# Nanobody mutations at the surface of a MazG-like protein

The surface covered by the nanobody comprised two helical stretches and their adjoining loops, where hydrophobic side chains lay among charged and polar ones. It belonged to a bacterial NTP pyrophosphohydrolase MazG-like domain-containing protein. All structures were modeled, and the effects on binding were computed estimates without experimental testing.

Target sequence: MTELTRKIEVWAIDRNLHNADSKAQISKLTEEIGELASGVNKGNKDVIKDSIGDAYVVLTILAMQQKVDVRDCIDMAYQEIKGRTGRIVNGIYVKESDLK

Starting nanobody: EVQLVESGGGLVQPGGSLTLSCAASGFTVSENDMAWYRQAPGKKRELVAGIMTFLGDIYMDSVKGRFTISRDNAKNSVYLQMNSLRAEDTAVYYCAAYLERGGERLDYWGQGTLVTVSS

Backbone model:
Amino acid sequence: MTELTRKIEVWAIDRNLHNADSKAQISKLTEEIGELASGVNKGNKDVIKDSIGDAYVVLTILAMQQKVDVRDCIDMAYQEIKGRTGRIVNGIYVKESDLK
Amino acid sequence: EVQLVESGGGLVQPGGSLTLSCAASGFTVSENDMAWYRQAPGKKRELVAGIMTFLGDIYMDSVKGRFTISRDNAKNSVYLQMNSLRAEDTAVYYCAAYLERGGERLDYWGQGTLVTVSS
Repeated sequence: MTELTRKIEVWAIDRNLHNADSKAQISKLTEEIGELASGVNKGNKDVIKDSIGDAYVVLTILAMQQKVDVRDCIDMAYQEIKGRTGRIVNGIYVKESDLK
Repeated sequence: EVQLVESGGGLVQPGGSLTLSCAASGFTVSENDMAWYRQAPGKKRELVAGIMTFLGDIYMDSVKGRFTISRDNAKNSVYLQMNSLRAEDTAVYYCAAYLERGGERLDYWGQGTLVTVSS
């Protein structure tokens, strides 16, 4: 993961994408999420894998454009969820604060 | 007012070493992303190494372990130490700086310094 993320970052800097405006990158993320939704709805595993991968590339480049390390972003998200408690209700994880 | 001046290029034998320098004026090197690129004849310009304020030092795969990027904040300069040079390292090397001014993101480039690796 870290090695591939670094390769994406090198690729972006090589093309000056890291220094570009984020509006285009936001639009591209929306496109990839739409394609992912289509893949999920149609049960198309190839589209799902491609869209997840493409969304990760887009998020990595967007983080660079915002002058943040995507690894720090993931760490922050994990620190928020690691202590969260809850249980499975109807196949879905429901955090404790939502169980009333 | 932003200026980047590269130096240190020249003719060197395979296996040799060279140190490139990039002297910056009009901005502070330590506060901004800096990079070295190269362009060989008939080829596209490519990233060689970068010092990114949010990521640290990065390198293209073919130079990893042979080249080292560094900065000297007191001299407001960036360096590229090139060791174990090969013929394929022959190129014009450019220093680049990435600045933000008035909410605009801008890139600045030096004039380049030629490195020739030849017997």

Residues were numbered sequentially along each chain, not by an antibody scheme. A script chose the mutations, all in the binder, and each variant was built on and compared with the baseline, the best design up to that point.

## The surface around target Lys67 and Asn19

Variant 1, Asp33Gly/Phe54Leu/Tyr98Leu, altered all three CDRs. Binder Asp33 had formed a salt bridge with target Lys67, Phe54 had rested against the same lysine, and Tyr98 had covered target His18 and Asn19. The calculation strongly disfavored the combination. No reliable binding geometry emerged, perhaps because a charge pair and two aromatic surfaces were removed together.

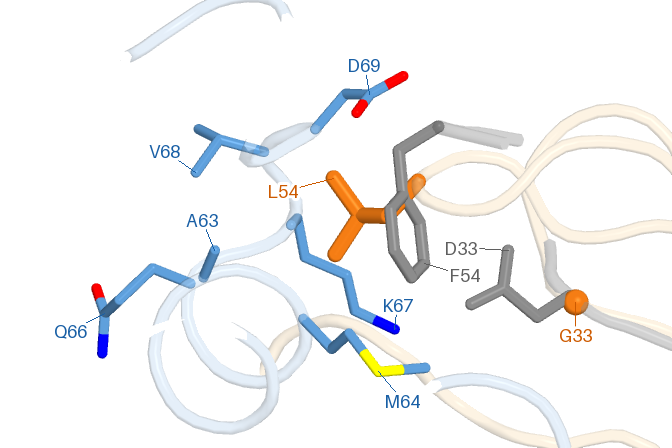
Phe54Leu and Asp33Gly overlaid on the baseline pose, with old side chains in gray, new ones in orange and target residues, including Met64 and Lys67, in blue. These views use one predicted model apiece and draw its polar contacts as dashes; the text counts only contacts that most of the models share.

Variant 2, Arg105Lys, replaced a CDR3 arginine that touched target Asn19 and Gln65 and hydrogen-bonded to the Gln65 backbone. It was predicted to stabilize the complex and became the baseline. Lysine kept that bond and the Asn19 contact while adding a hydrogen bond to the backbone of target Ala20. Its compact ammonium group may have fitted between the backbone carbonyls better than the broad guanidinium.

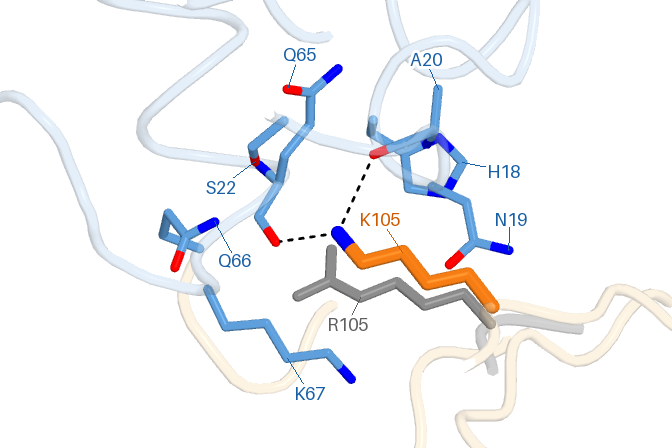
Arg105Lys beside target Asn19, Ala20 and Gln65.

In variant 3, Phe54Trp/Leu55Tyr/Lys105Asp, that lysine changed along with two CDR2 residues: Phe54, which now lay against target Met64, Lys67 and Val68, and Leu55, which met target Glu9 and Asp69. A large predicted loss followed, and the binder could not be placed with confidence. Aspartate cannot donate hydrogen bonds to carbonyls, and the larger rings may also have crowded CDR2.

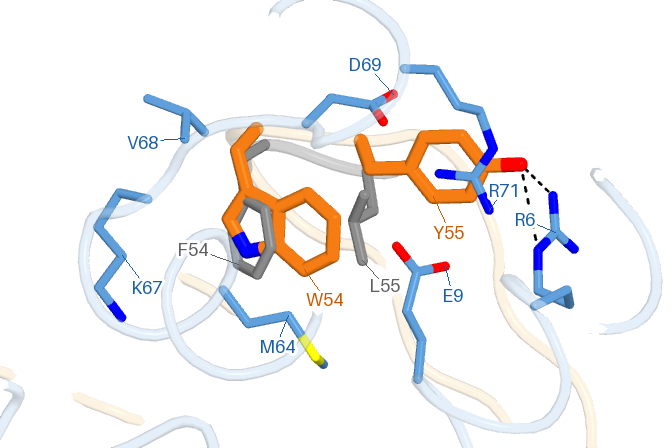
Phe54Trp and Leu55Tyr near target Glu9, Met64, Lys67 and Asp69.

Variant 4, Phe54Tyr/Leu55Ile/Tyr98Phe, changed the same CDR2 pair and the CDR3 ring over target His18 and Asn19. It was superior by the score and was carried forward. All three positions retained their partners, Ile55 added a backbone hydrogen bond to target Arg6, and binder Lys105 settled against target Ala20. A closer fit was a plausible cause, although no single mutation could be credited.

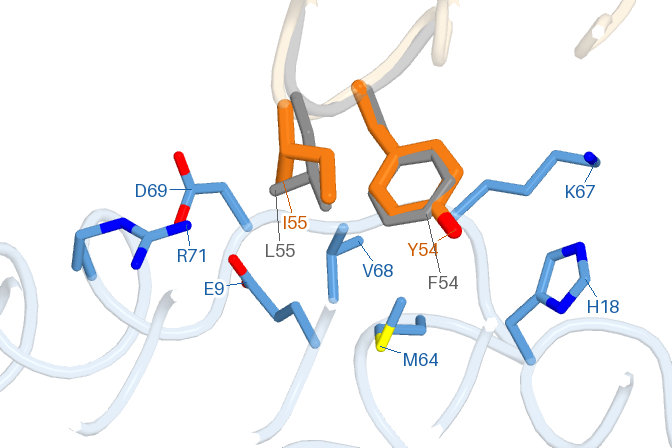
Leu55Ile and Phe54Tyr with target Glu9, Met64, Lys67, Val68 and Asp69.

Variant 5, Tyr54Leu/Phe98Leu/Leu99Phe, replaced the rings facing target Lys67 and His18, together with a CDR3 leucine that only grazed target Asn19. It was expected to reduce affinity sharply. The model gave no dependable pose, possibly because leucine could not reproduce the flat contact surfaces at binder positions 54 and 98.

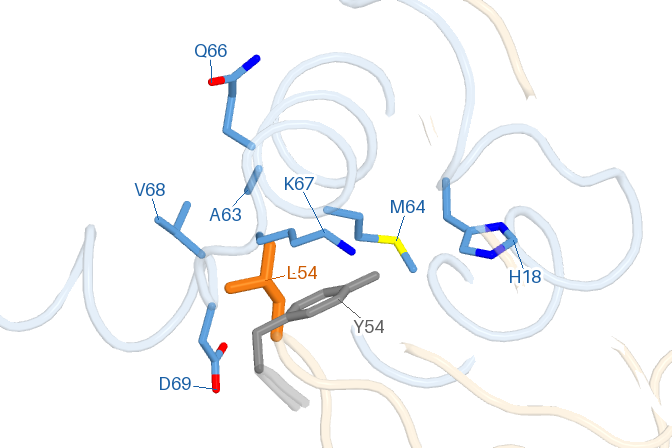
Tyr54Leu overlaid on the baseline pose near target Met64, Lys67 and Val68.

## The target's N-terminal helix and neighboring loops

Variant 6 introduced Ile55Pro/Tyr59Arg/Leu99Phe. Binder Ile55 had contacted target Arg6, Glu9 and Asp69, whereas Tyr59 and Leu99 had merely brushed target Val10 and Asn19, respectively. The set was predicted to destabilize the complex greatly, and its arrangement was left uncertain. Proline may have distorted the CDR2 backbone that bonded to Arg6, but its effect was not isolated.

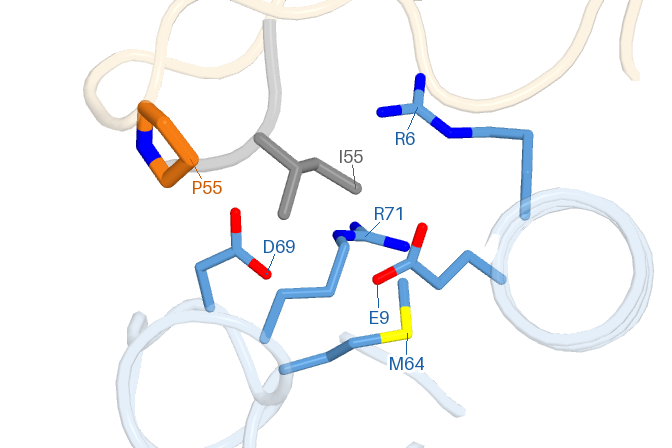
Ile55Pro overlaid on the baseline pose near target Arg6, Glu9 and Asp69.

Asp33Ser/Tyr54Phe/Tyr59Arg, variant 7, changed the salt-bridge partner of target Lys67, the ring beside that lysine and the marginal contact with target Val10. It was far inferior by the score, with no credible docking. Because earlier baselines had accommodated Phe54, the lost acid or the new arginine seemed the likelier cause.

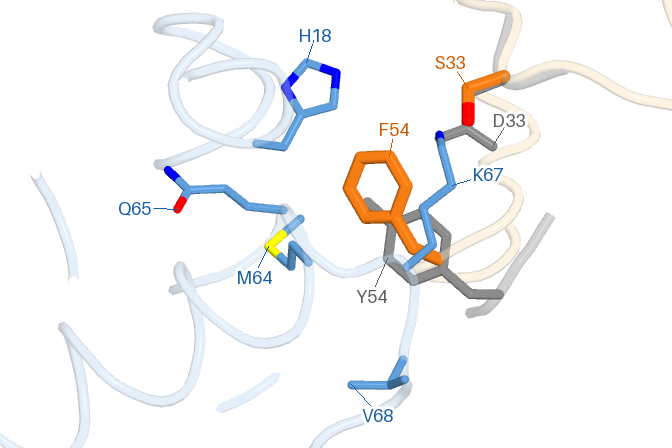
Tyr54Phe and Asp33Ser overlaid on the baseline pose beside target Met64, Lys67 and Val68.

Variant 8, Phe98Thr/Lys105Ser/Asp107Asn, was confined to CDR3. Phe98 had covered target His18 and Asn19, Lys105 had spanned target Asn19, Ala20 and Gln65, and Asp107 had skimmed target Asn16 and Asn19. The predicted loss was large. Asn107 hydrogen-bonded to Asn19 and binder Glu100 paired with target Lys67, but Thr98 scarcely reached the target and Ser105 kept only Asn19. Framework Tyr37 and Leu47 also lost contacts with the target helix, suggesting that shorter CDR3 side chains unsettled the wider interface.

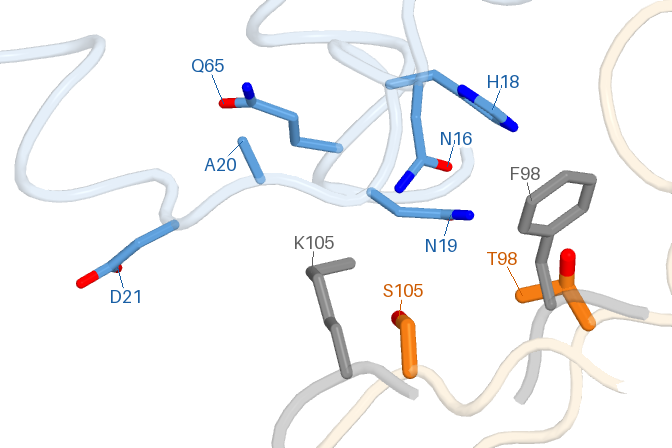
Lys105Ser and Phe98Thr with target His18, Asn19, Ala20 and Gln65.

Variant 9 carried only Ile58Glu, at a CDR2 position that leaned on target Arg6 and Ile13. The calculation heavily disfavored it and found no convincing pose. The cost of placing a carboxylate against Ile13 probably outweighed any attraction to the arginine.

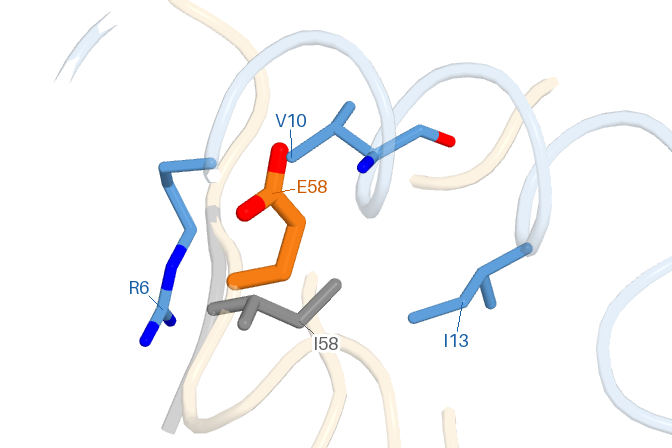
Ile58Glu overlaid on the baseline pose beside target Arg6, Val10 and Ile13.

Variant 10, Asp107Thr, replaced the aspartate at the fringe of target Asn16 and Asn19. Predicted affinity was essentially unchanged, and the baseline was kept. Threonine hydrogen-bonded to both asparagines, but such bonds may have done little more than replace those made with water.

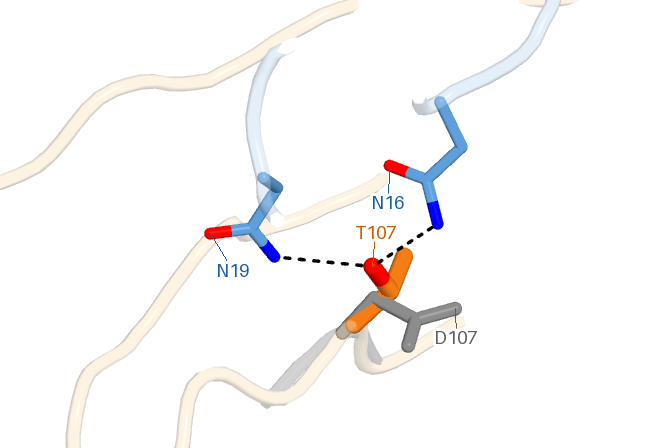
Asp107Thr beside target Asn16 and Asn19.

Variant 11, Ile58Val/Glu104Lys/Asp107Thr, combined that mutation with changes to the isoleucine against target Arg6 and Ile13 and to a CDR3 glutamate with no persistent target contact. It was expected to enhance affinity, and all three mutations entered the baseline. Val58 kept both partners, Thr107 again bonded to the asparagines, and Lys104 found no steady partner, while binder Lys44 approached the like-charged target Arg15. These contacts did not explain the gain. As Asp107Thr alone had been neutral, the other mutations or their combination presumably contributed.

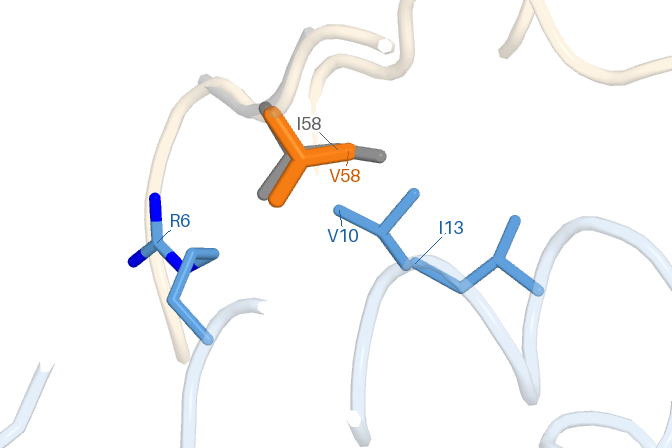
Ile58Val with target Arg6, Val10 and Ile13.

## CDR3 along the target's Asn19 loop

In variant 12, Tyr54Lys/Phe98Leu/Thr107Ala, the residues replaced were the ring against target Met64, Lys67 and Val68, the ring over target His18 and Asn19, and the threonine bonded to target Asn16 and Asn19. Marked destabilization was predicted, and no well-defined complex was obtained. Both rings and a hydroxyl for the asparagines were gone, and the new lysine may have repelled Lys67.

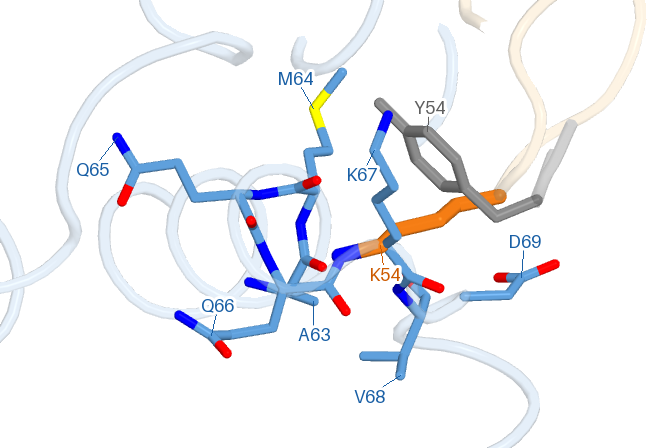
Tyr54Lys overlaid on the baseline pose near target Met64, Lys67 and Val68.

Variant 13, Leu106Tyr, altered a CDR3 residue whose backbone hydrogen-bonded to target Asn19. The calculation showed no clear preference, so leucine was retained. The bond persisted, although binder Lys105 no longer rested on target Ala20. A main-chain interaction was plausibly indifferent to this side-chain exchange.

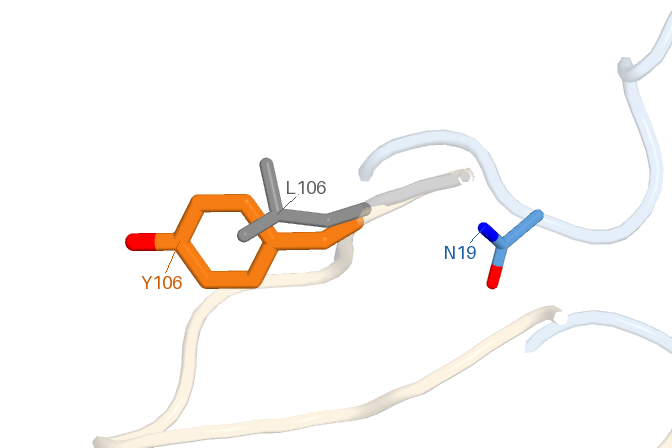
Leu106Tyr beside target Asn19.

## The faces around target Glu9, Ile13 and His18

Variant 14 was Ile55Arg/Phe98Tyr/Arg101Ile. Ile55 had lain against target Glu9 and Asp69 with its backbone bonded to target Arg6, Phe98 had covered target His18 and Asn19, and Arg101 had lacked a lasting contact. The variant was inferior by the score. Arg55 formed a salt bridge with Glu9 but sat near target Arg71 and lost the backbone bond, while Tyr98 kept its partners and Ile101 had none. Target Arg6 shifted from binder Asp57 and Val58 to Tyr59 and Asp61, so rearrangement around CDR2 may have offset the new charge pair.

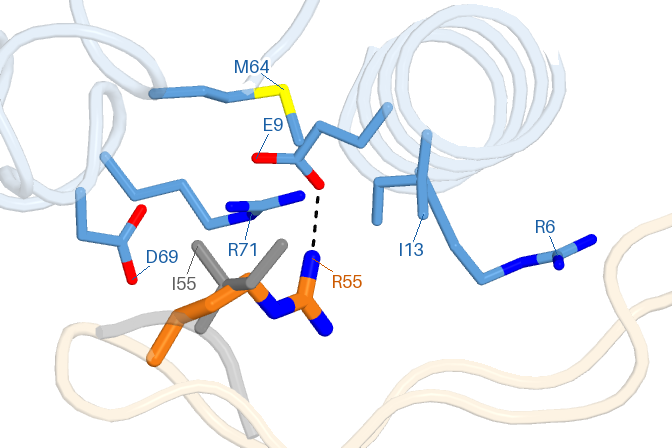
Ile55Arg among target Arg6, Glu9, Asp69 and Arg71.

Met52Phe/Ile55Arg/Phe98Trp, variant 15, changed two of the same positions and the CDR2 methionine touching target Ile13. Here the predicted loss was large. Both new rings contacted Ile13, and Arg55 again lay between target Glu9 and Arg71. Binder Tyr37 lost its contact with target Asp14, and binder Asp57 its bond to target Arg6. The extra bulk may have compounded an unfavorable arginine.

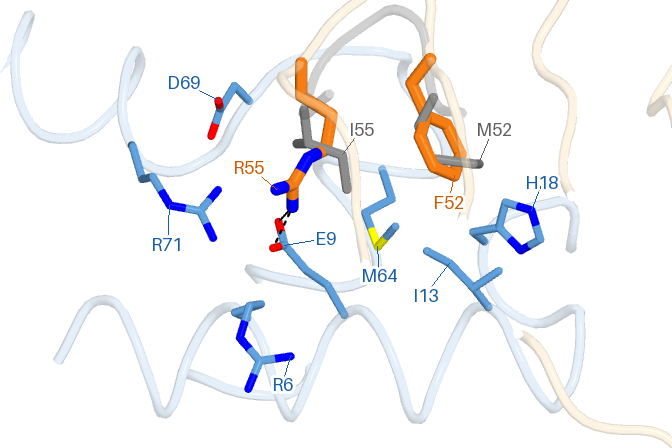
Ile55Arg and Met52Phe with target Glu9, Ile13, Asp69 and Arg71.

Variant 16, Ile55Asp, changed only the residue against target Glu9 and Asp69. It was expected to reduce affinity greatly. Aspartate formed salt bridges with target Arg6 and Arg71, yet lay close to both acids and gave up the former packing and backbone bond. Together with the arginine variants, this suggested that either charge met repulsion in this mixed patch.

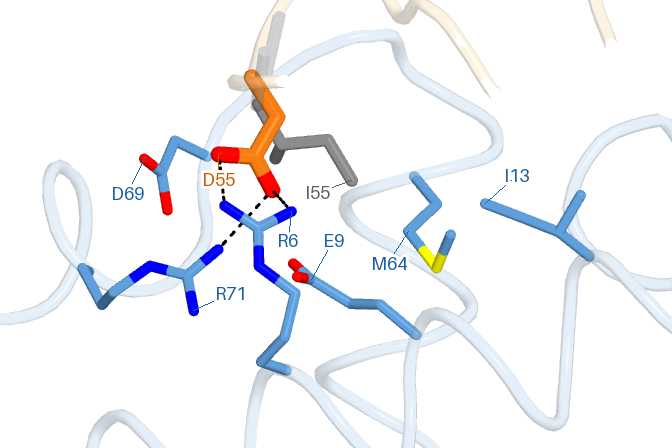
Ile55Asp among target Arg6, Glu9, Asp69 and Arg71.

In variant 17, Val58Tyr, a ring replaced the valine contacting target Arg6 and Ile13. The result was far inferior by the score, and the binder's placement was unresolved. A space that accepted isoleucine or valine was probably too tight for tyrosine.

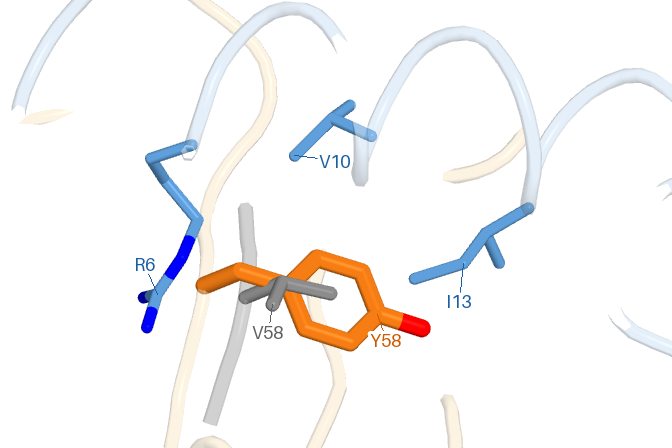
Val58Tyr overlaid on the baseline pose beside target Arg6, Val10 and Ile13.

Variant 18, Phe98Arg, exchanged the ring over target His18 and Asn19. It was predicted to destabilize the complex severely. Arginine hydrogen-bonded to target Asn16 and still touched Asn19 but left His18, and binder Tyr37, Lys105 and Leu106 lost interactions with target Asp14, Ala20 and Asn19, respectively. The ring thus appeared to help seat other parts of the interface.

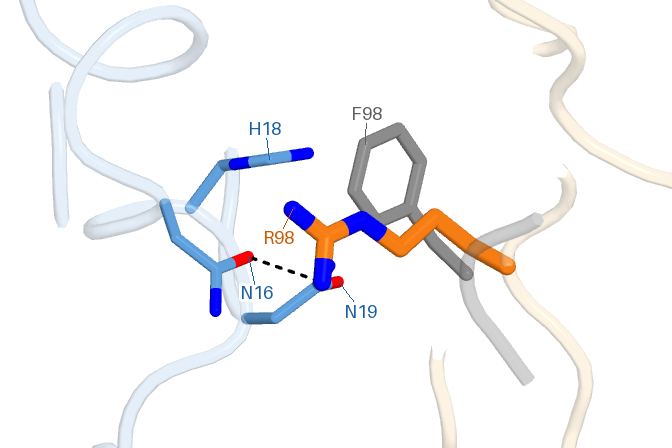
Phe98Arg with target Asn16, His18 and Asn19.

Variant 19, Asp33Pro/Asp57Glu/Val58Ile, changed the acid paired with target Lys67, a residue whose backbone bonded to target Arg6, and the valine against target Arg6 and Ile13. It was strongly disfavored by the calculation and yielded no trustworthy pose. Since Ile58 had been tolerated earlier, proline in place of the salt bridge was a likely cause, though Asp57Glu could not be excluded.

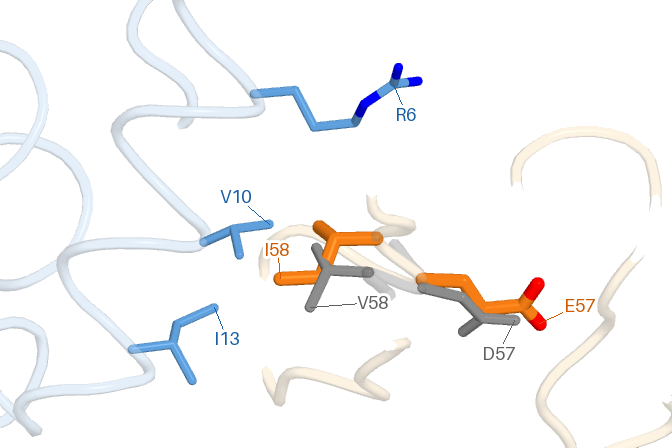
Val58Ile and Asp57Glu overlaid on the baseline pose near target Arg6, Val10 and Ile13.

## The interface as a whole

Variant 11 was the best design overall, differing from the start by Phe54Tyr/Leu55Ile/Ile58Val/Tyr98Phe/Glu104Lys/Arg105Lys/Asp107Thr. It represented a large predicted gain over the starting nanobody, with an interface modeled at moderate confidence.

Final nanobody: EVQLVESGGGLVQPGGSLTLSCAASGFTVSENDMAWYRQAPGKKRELVAGIMTYIGDVYMDSVKGRFTISRDNAKNSVYLQMNSLRAEDTAVYYCAAFLERGGKKLTYWGQGTLVTVSS

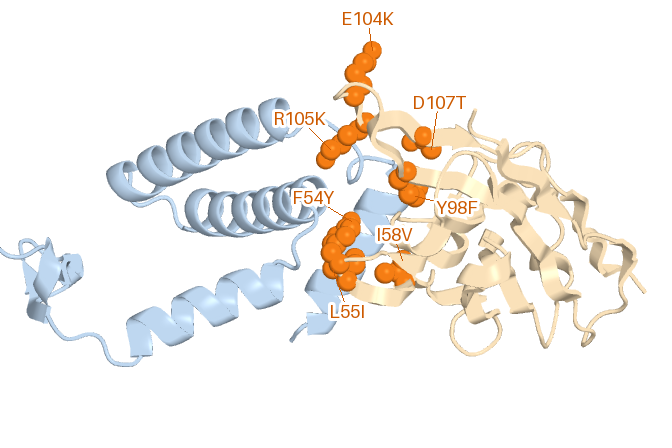
The final complex, with the target in pale blue, the binder in pale orange and side chains that differ from the start as orange spheres.

The predictions favored a binder with phenylalanine at position 98 over target His18 and Asn19, and lysine at 105 reaching the backbone of target Gln65. In CDR2 they favored uncharged aliphatic side chains: isoleucine or leucine at 55, against target Glu9 and Asp69, and valine or isoleucine at 58, against target Arg6 and Ile13. Tyrosine or phenylalanine at 54 and aspartate at 33 appeared to suit the surface around target Lys67, although that evidence came only from combined mutations. Binder Tyr37, Leu47 and Met52 completed the cover of target Ile13, while positions 106 and 107 each tolerated a substitution.

The calculations disfavored charge at binder position 55, an acid or a large ring at 58, and arginine at 98, as well as every combination that removed the ring at 54 or 98. New salt bridges and hydrogen bonds did not compensate in the predictions when the existing packing was lost.